Substitutions in a nanobody against a Vibrio enolase domain protein

The nanobody covered a mostly helical surface of a Vibrio enolase N-terminal domain-containing protein, where hydrophobic side chains lay among acidic, basic and polar ones. Nothing was measured in a laboratory: all structures were computed, and each effect was judged from the predicted interface.

Target sequence: MALIKAVTAKKGTDSKGDETIIAIVTLESGKSGRASPPPSFFNGLSEVERNDLVAKSIKTINELLNDKIMSLDSFQQEKIDNELISTDDLDKESVLAKISVLTVSLANARAAANEKNIPLYEHIASLSRSHIKIRD

Starting nanobody: QVQLQESGGGLVQAGGSLRLSCAASGRTFSIFVMAWFRQTPGKEREFVAAILVTGTLILYADSVKGRLTISRGNAKNTVSLQMNVLKPDDTAVYYCAAIVMTPDREYTYWGQGTQVTVSS

The two are predicted to dock like this:
């Protein structure tokens, strides 16, 4: 069991110098995971629109998403993802929802891998809902 | 290294359907997100749809809601995009993308793209 203590976000800068968000999932153990959204999710936005989206995403994560998944078990990624997408106050179709939810989901996966003391790719592989390998 | 290969593009009349597929191959990797983006000449690639590793978190762009459906394929590391009620505005090169985890670090990989053309 790896209970989520807090979900937070702060402003960051991507490799091109543009504003982004950094989401942080912190577990009761003190271990954490961090993530930022892929830069392509900001494509087509003006600088003003991007900065506004970054600010709104930080607020959404710190307030809304934190309340939804705090105290849940970080190891249960499917339950976490269901809670994130079921949030009533988010327009699931909006860029805000996409950036906020995706980033928190990845941060949680990193926190869980860190808690298990295994490489992230190994943890992600265990979460795969891949169907039966093709045999024959 | 990981490679993404799209298939299923082509020419279709407005109102028609196409199904795109993307398969990832390579050594020692896992995929957190598989996604579709599209691009028209002179514009940046725009997000279309994404599906996360658990399969329960699925995201769509507003412009394609209700017409396009992303799903996991039967083969491992495969994703499909079912495109229905196609409009001329859906004409674009469609790219598969993935956030991939390797032992060293995470990467974003892109496919070569497949052309979808919707005639009126």
């Amino acid at each position: 069991m790896a209970l989520i203590k807090a979900v937070t976000a702060k402003k960051g800068t991507d490799s091109k110098g543009d504003e982004t968000i950094i989401a942080i999932v912190t577990l009761e153990s003190g271990k954490s995971g961090r993530a930022s959204p892929p830069p392509s999710f900001f494509n087509g936005l003006s600088e003003v629109e991007r900065n506004d989206l970054v600010a709104k995403s930080i607020k959404t994560i710190n307030e809304l998403l934190n309340d939804k998944i705090m105290s849940l078990d970080s190891f249960q990624q499917e339950k976490i993802d269901n809670e994130l997408i079921s949030t009533d106050d988010l327009d699931k179709e909006s860029v805000l929802a996409k950036i906020s939810v995706l980033t928190v989901s990845l941060a949680n996966a990193r926190a869980a891998a860190n808690e298990k003391n295994i490489p992230l790719y190994e943890h992600i592989a265990s979460l795969s809902r891949s169907h039966i390998k093709i045999r024959d | 290294q990981v490679q993404l290969q799209e298939s299923g593009g082509g020419l279709v009349q407005a109102g028609g359907s196409l199904r795109l597929s993307c398969a990832a191959s390579g050594r020692t990797f896992s995929i957190f997100v598989m996604a579709w983006f599209r691009q028209t000449p002179g514009k940046e690639r725009e997000f279309v749809a994404a599906i996360l590793v658990t399969g329960t978190l699925i995201l769509y762009a507003d412009s394609v809601k209700g017409r396009l459906t992303i799903s996991r394929g039967n083969a491992k590391n495969t994703v499909s995009l079912q495109m229905n009620v196609l409009k001329p505005d859906d004409t674009a090169v469609y790219y598969c993308a993935a956030i991939v985890m390797t032992p060293d670090r995470e990467y974003t990989y892109w496919g070569q793209g497949t052309q979808v053309t919707v005639s009126s």

Residues are numbered sequentially along each chain, not by an antibody scheme. Every candidate was made by substituting nanobody residues in the current lead, initially the starting design.

The first candidate changed Leu52 to Trp and Leu59 to Ile, both in CDR2, and was predicted to bind more weakly. Position 52 still lay against target Leu102, and position 59 against target Lys98, so neither new shape found an extra partner. Meanwhile, framework Phe47 and Asp62 lost their packing with target Lys98 and Glu93, which may explain the decline.

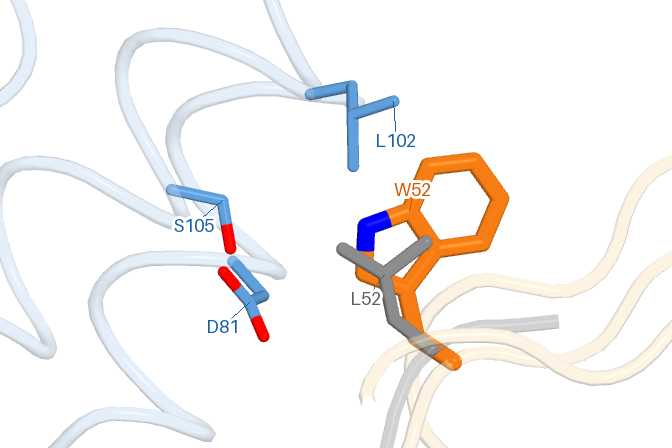
Leu52 to Trp near target Asp81, Leu102 and Ser105, with the old side chain gray, the new one orange and target residues blue. These views use one predicted model apiece and draw its polar contacts as dashes; a bond that most other predictions lack is treated as absent in the text.

Ile58 to Thr in CDR2, together with Ile99 to Tyr in CDR3, outperformed the starting design in silico. Position 58 only grazed target Ile85, before and after. Position 99 switched from target Pro38 to Leu106, a hydrophobic surface suited to an aromatic ring. That may have helped, although the two effects could not be separated. Both substitutions entered the current lead.

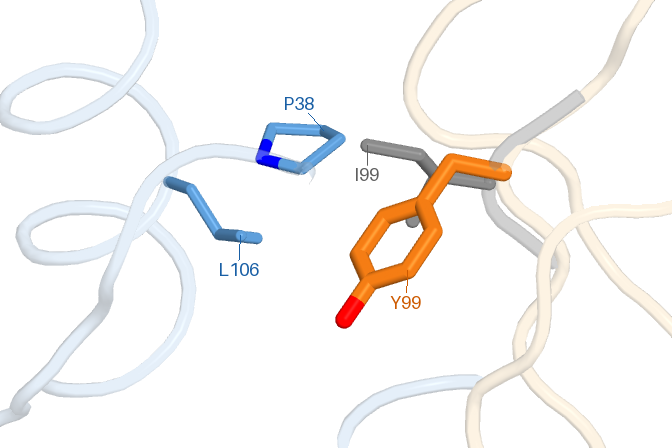
Ile99 to Tyr, with target Pro38 and Leu106.

With Ser30 to Gly and Phe32 to Leu in CDR1, the next candidate underperformed the current lead in silico. Glycine lacked the hydroxyl that had hydrogen-bonded to the backbone of target Tyr121. Leu32 kept target Leu106 and Ile124 and reached Leu120, but let go of Leu102 and Ser105. The nanobody shifted, and its Thr54 lost a hydrogen bond to target Asp81. The smaller side chains probably anchored CDR1 less well.

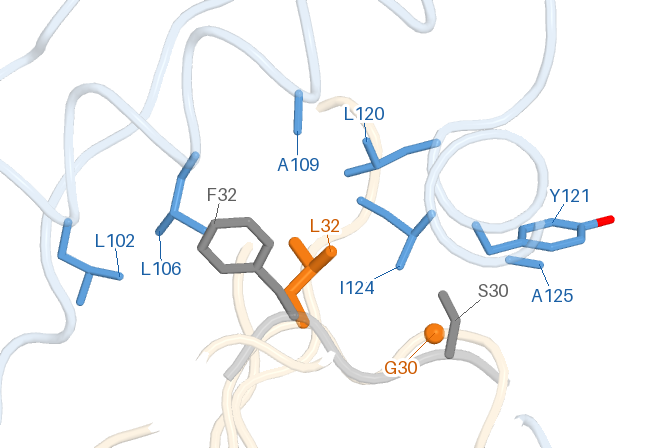
Phe32 to Leu and Ser30 to Gly, with target Leu102, Leu106, Tyr121 and Ile124.

Changing Leu57 to Asn in CDR2 and Pro103 to Arg in CDR3 weakened predicted binding. Leu57 had rested against target Asp81, Ile85 and Val101. Asparagine gained a hydrogen bond to target Asn82 but gave up Val101, while position 103 stayed on target Tyr121. The binder moved and lost the Thr54 hydrogen bond. New polar contacts seemingly did not repay these losses.

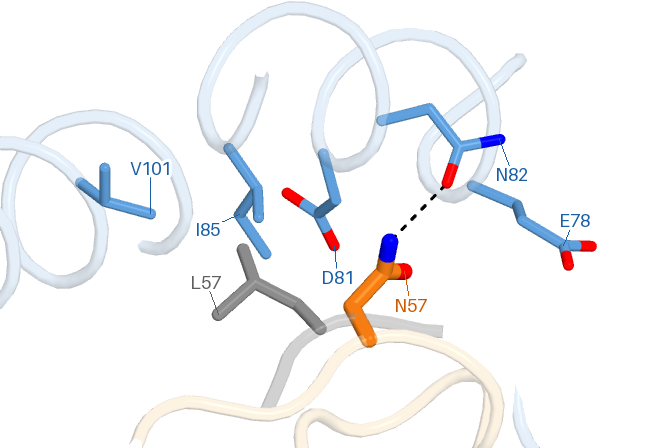
Leu57 to Asn, with target Asp81, Asn82, Ile85 and Val101.

A candidate combining Ser30 to Arg in CDR1 with Thr56 to Arg and Leu57 to Thr in CDR2 was predicted to bind more weakly. Arg30 hydrogen-bonded to target Tyr121, and Arg56 formed a salt bridge with target Glu78. However, the shorter Thr57 missed target Val101, and binder Glu44 and Thr54 lost their hydrogen bonds. An attractive charge pair did not ensure a better interface overall.

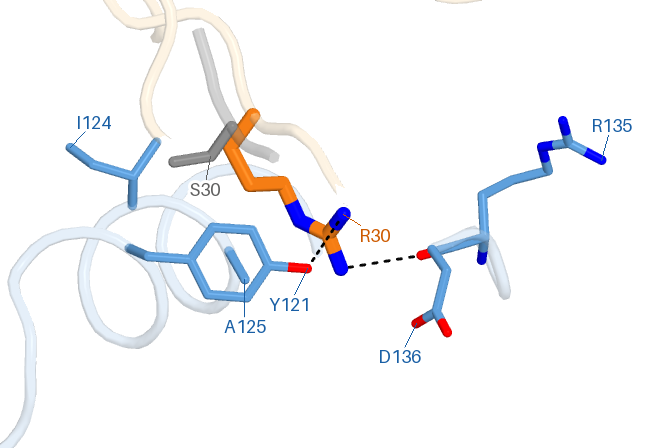
Ser30 to Arg, with target Tyr121, Ile124 and Ala125.

Phe32 to Tyr, Val53 to Pro and Thr56 to Val together underperformed by a wide margin in silico. In a shifted pose, Tyr32 had no stable contact. Pro53 in CDR2 retained target Ile124 but lost Leu127 and Ser128, while Val56 touched target Glu78 and Asp81. The Glu44 and Thr54 hydrogen bonds disappeared too. Proline restricts the backbone and might have distorted the loop, but this candidate alone could not assign blame.

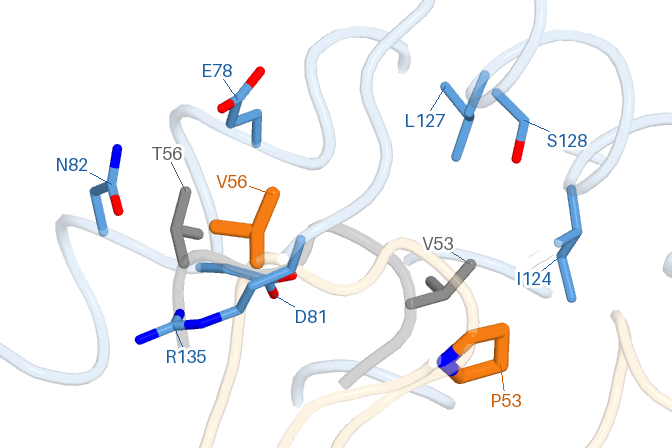
Val53 to Pro and Thr56 to Val, with target Glu78, Asp81, Ile124, Leu127 and Ser128.

The CDR2 pair Thr54 to His and Thr56 to Gln gave weaker predicted binding. His54 preserved the hydrogen bond to target Asp81 and packed against that residue, but no longer against target Gln77. Gln56 remained on target Glu78. These modest contact changes did not clearly explain the result.

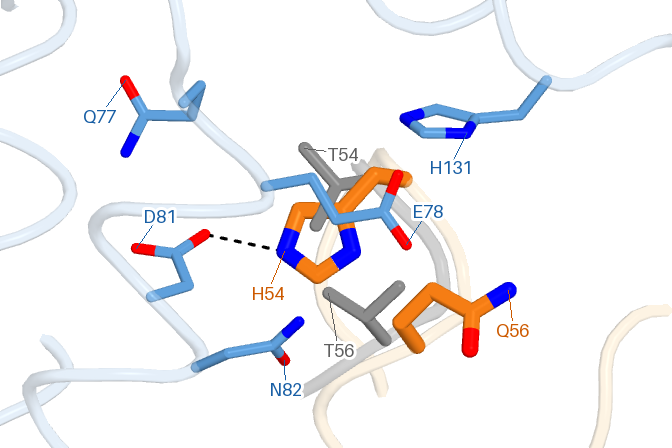
Thr54 to His and Thr56 to Gln, with target Gln77, Glu78 and Asp81.

Next came Ser30 to Leu and Gly55 to Tyr, which underperformed in silico. Leu30 touched target Tyr121 but forfeited serine's hydrogen bond and its packing with target Ile124 and Ala125. Tyr55 in CDR2 reached target His131, and the CDR3 backbone gained hydrogen bonds to target Arg110. Losing the serine contacts, or glycine's backbone freedom, may have outweighed those additions.

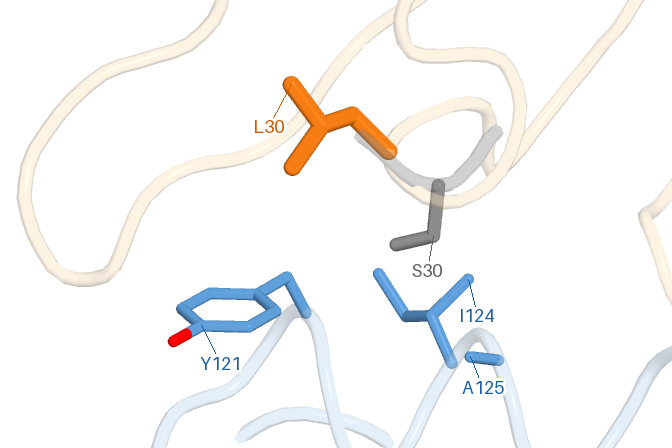
Ser30 to Leu, with target Tyr121, Ile124 and Ala125.

The candidate carrying Phe32 to Trp and Leu57 to Gly was predicted to bind more weakly. Despite its larger ring, Trp32 held only target Leu106 and Ile124, losing Leu102 and Ser105. Gly57 had no side chain to cover the target around Ile85 and Val101. The nanobody repositioned, with its Tyr99 leaving target Leu106 for Ser40 and Phe41. Poorer packing in both substituted loops was a plausible cause.

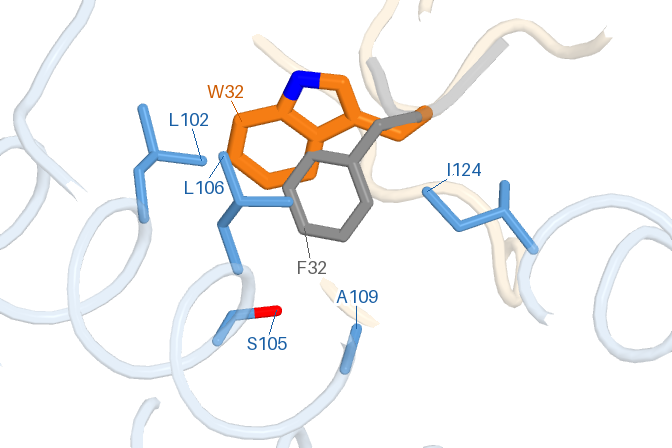
Phe32 to Trp, with target Leu102, Ser105, Leu106 and Ile124.

When Ser30 to Leu was paired with Val33 to Lys in CDR1, predicted binding became far weaker. The nanobody could not be placed reliably, so no new contacts could be read. Val33 had lain against target Leu102, a hydrophobic partner ill suited to a charged lysine. The milder decline of the earlier Leu30 candidate cast suspicion on Lys33 without isolating it.

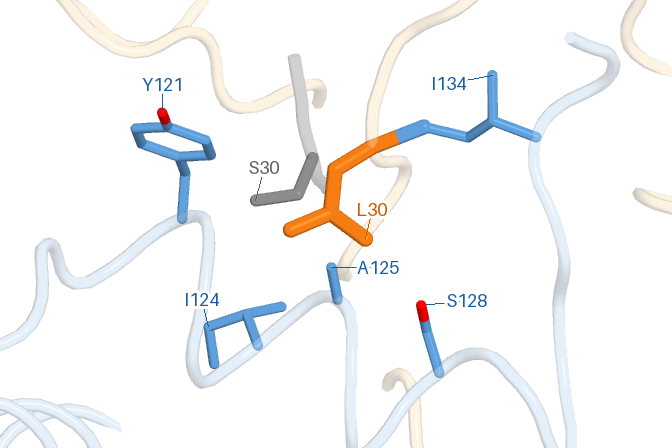
Ser30 to Leu, with target Tyr121, Ile124, Ala125 and Ser128.

Leu52 to Trp, this time with Gly55 to Lys, underperformed the current lead in silico. Trp52 kept target Leu102 and added packing and a hydrogen bond with Ser105, while Lys55 only brushed the like-charged target Arg135. The CDR3 backbone engaged target Arg110, but binder Thr54 lost its bond to target Asp81 and binder Leu57 left target Val101. Accommodating the larger residues may have unsettled the rest of CDR2.

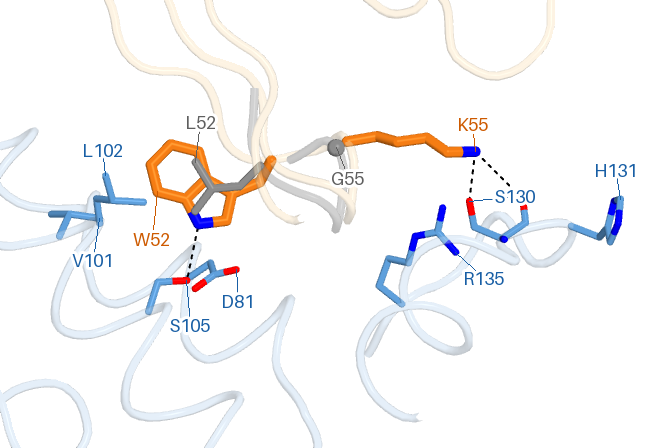
Leu52 to Trp and Gly55 to Lys, with target Asp81, Leu102, Ser105 and Arg135.

A candidate with Leu59 to Asp, Tyr99 to Leu and Pro103 to Ile was predicted to bind much more weakly. Asp59 stayed against target Lys98 without forming a salt bridge, Leu99 scarcely reached target Leu106, and Ile103 remained on target Tyr121. Binder Leu57 also lost target Asp81. Partly burying an unpaired carboxylate could have been costly, but the contacts did not fully explain so large a drop.

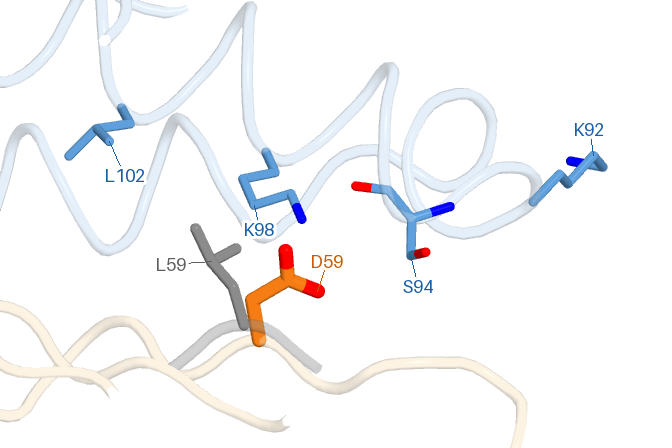
Leu59 to Asp, with target Ser94, Lys98 and Leu102.

Leu52 to Phe with Thr56 to Ile left predicted binding about the same. Phe52 added target Ser105 to its Leu102 contact, and Ile56 spread from target Glu78 onto Asp81 and Asn82. Broader contact brought no evident net benefit, and the current lead was kept.

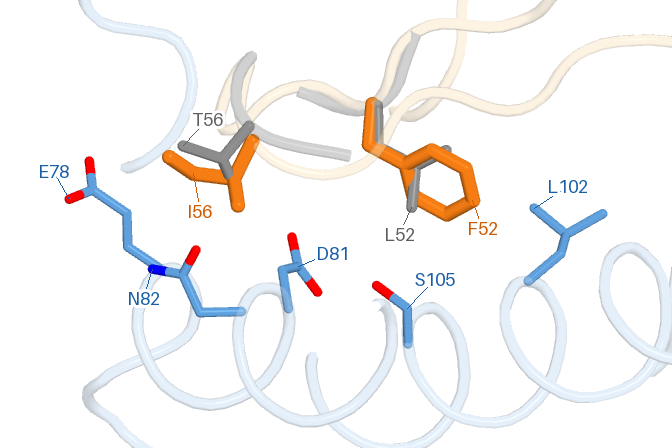
Thr56 to Ile and Leu52 to Phe, with target Glu78, Asp81, Asn82, Leu102 and Ser105.

The combination of Phe32 to Tyr and Thr56 to Val was predicted to bind more tightly. The tyrosine ring lay against target Ser105, Leu106, Ala109 and Ile124, while its hydroxyl hydrogen-bonded to target Gln77 and Ser105, apparently suiting a hydrophobic site with a polar edge. Val56 covered target Glu78, Asp81 and Asn82, and the CDR3 backbone bonded to target Arg110. Both substitutions were carried forward, their separate contributions unknown. The earlier candidate containing this pair differed only by Pro53, which tied its steep decline to the proline.

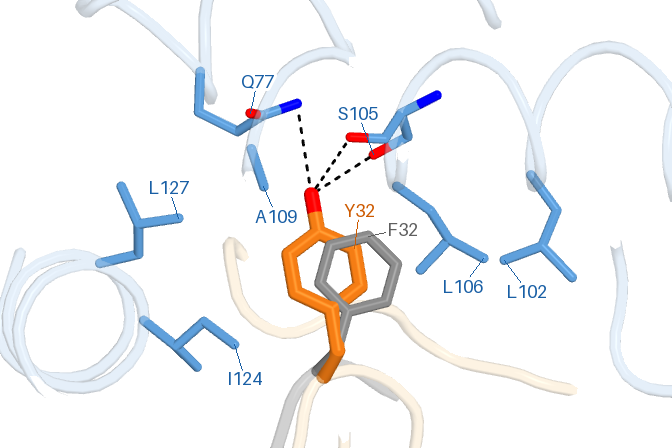
Phe32 to Tyr, with target Gln77, Ser105, Leu106, Ala109 and Ile124.

Phe29 to Ser in CDR1 and Val53 to Ile in CDR2 roughly matched the current lead in silico. Ser29 only skimmed target Tyr121, where phenylalanine had packed, and Ile53 touched target Leu127 and Ser128 just as valine had. The ring at position 29 thus seemed dispensable, unless opposing effects cancelled. This candidate was not adopted.

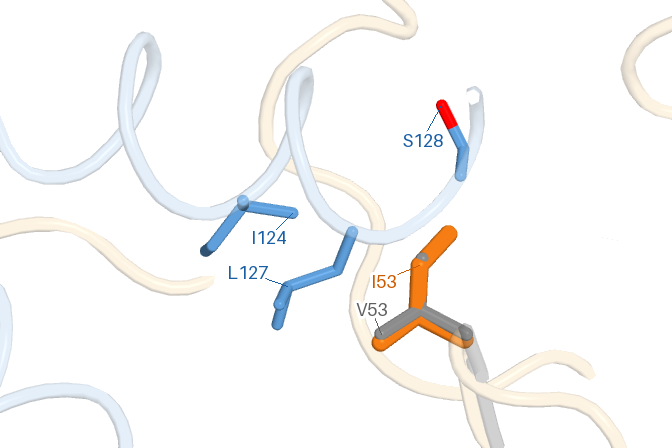
Val53 to Ile, with target Ile124, Leu127 and Ser128.

Phe29 to Ser, joined by Leu52 to Thr and Tyr99 to Ile, outperformed the current lead in silico. Ser29 again made only glancing contact, and Thr52 lightly touched target Asp81 and Leu102, easing off the latter. Tyr99 had by now settled on target Pro38, and isoleucine covered both Pro38 and Phe41. Elsewhere, binder Leu59 gained target Ala97, and framework Asp62 and Lys65 hydrogen-bonded to target Ser94 and Asp91. Smaller side chains may have let the nanobody seat better, though none could be credited alone. All three substitutions were kept.

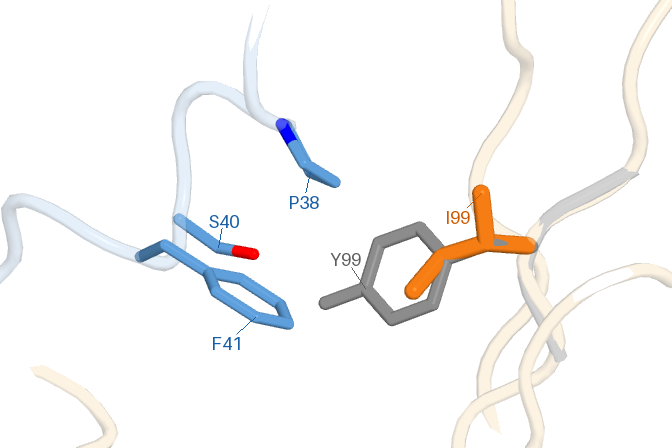
Tyr99 to Ile, with target Pro38, Ser40 and Phe41.

That candidate was the best overall and was predicted to bind far more tightly than the start, with a confidently modelled interface. It carried Ser29, Tyr32, Thr52, Val56 and Thr58, while position 99 had returned to its original isoleucine.

Final nanobody: QVQLQESGGGLVQAGGSLRLSCAASGRTSSIYVMAWFRQTPGKEREFVAAITVTGVLTLYADSVKGRLTISRGNAKNTVSLQMNVLKPDDTAVYYCAAIVMTPDREYTYWGQGTQVTVSS

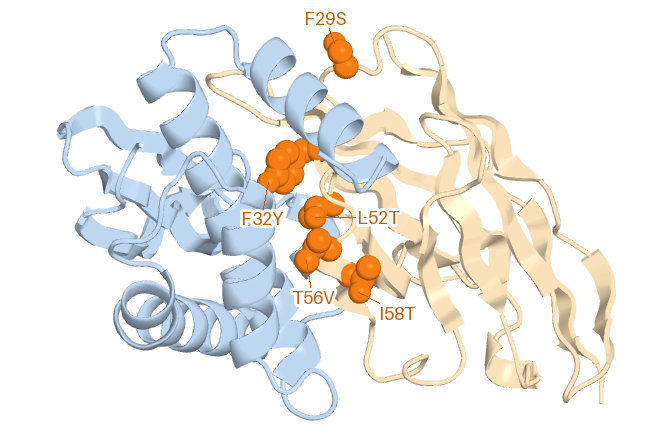
The final complex, with the target pale blue, the binder pale orange and side chains that differ from the start as orange spheres.

Against this target, the predictions favored hydrophobic packing bordered by well-placed hydrogen bonds. In CDR1, that meant Tyr32 bonding to target Gln77 and Ser105, Val33 on target Leu102, and serine retained at position 30. In CDR2, they favored valine or isoleucine at 53, Thr54 bonded to target Asp81, valine at 56, Leu57 reaching target Ile85 and Val101, and Leu59 beside target Lys98. In CDR3, Ile99 and Met101 supplied hydrophobic packing while the backbone engaged target Arg110. The framework took part too, with Phe37, Phe47 and Trp110 around target Ser40 and Phe41, and hydrogen bonds from Glu44, Arg45, Asp62 and Lys65.

The predictions argued most clearly against proline at binder position 53. With less certainty, because substitutions came in groups, they disfavored lysine at 33, aspartate at 59, tryptophan at 52, leucine or tryptophan at 32, and small or polar residues at 57. Every candidate that lost the bond between binder Thr54 and target Asp81 underperformed in silico, whatever new contacts it gained.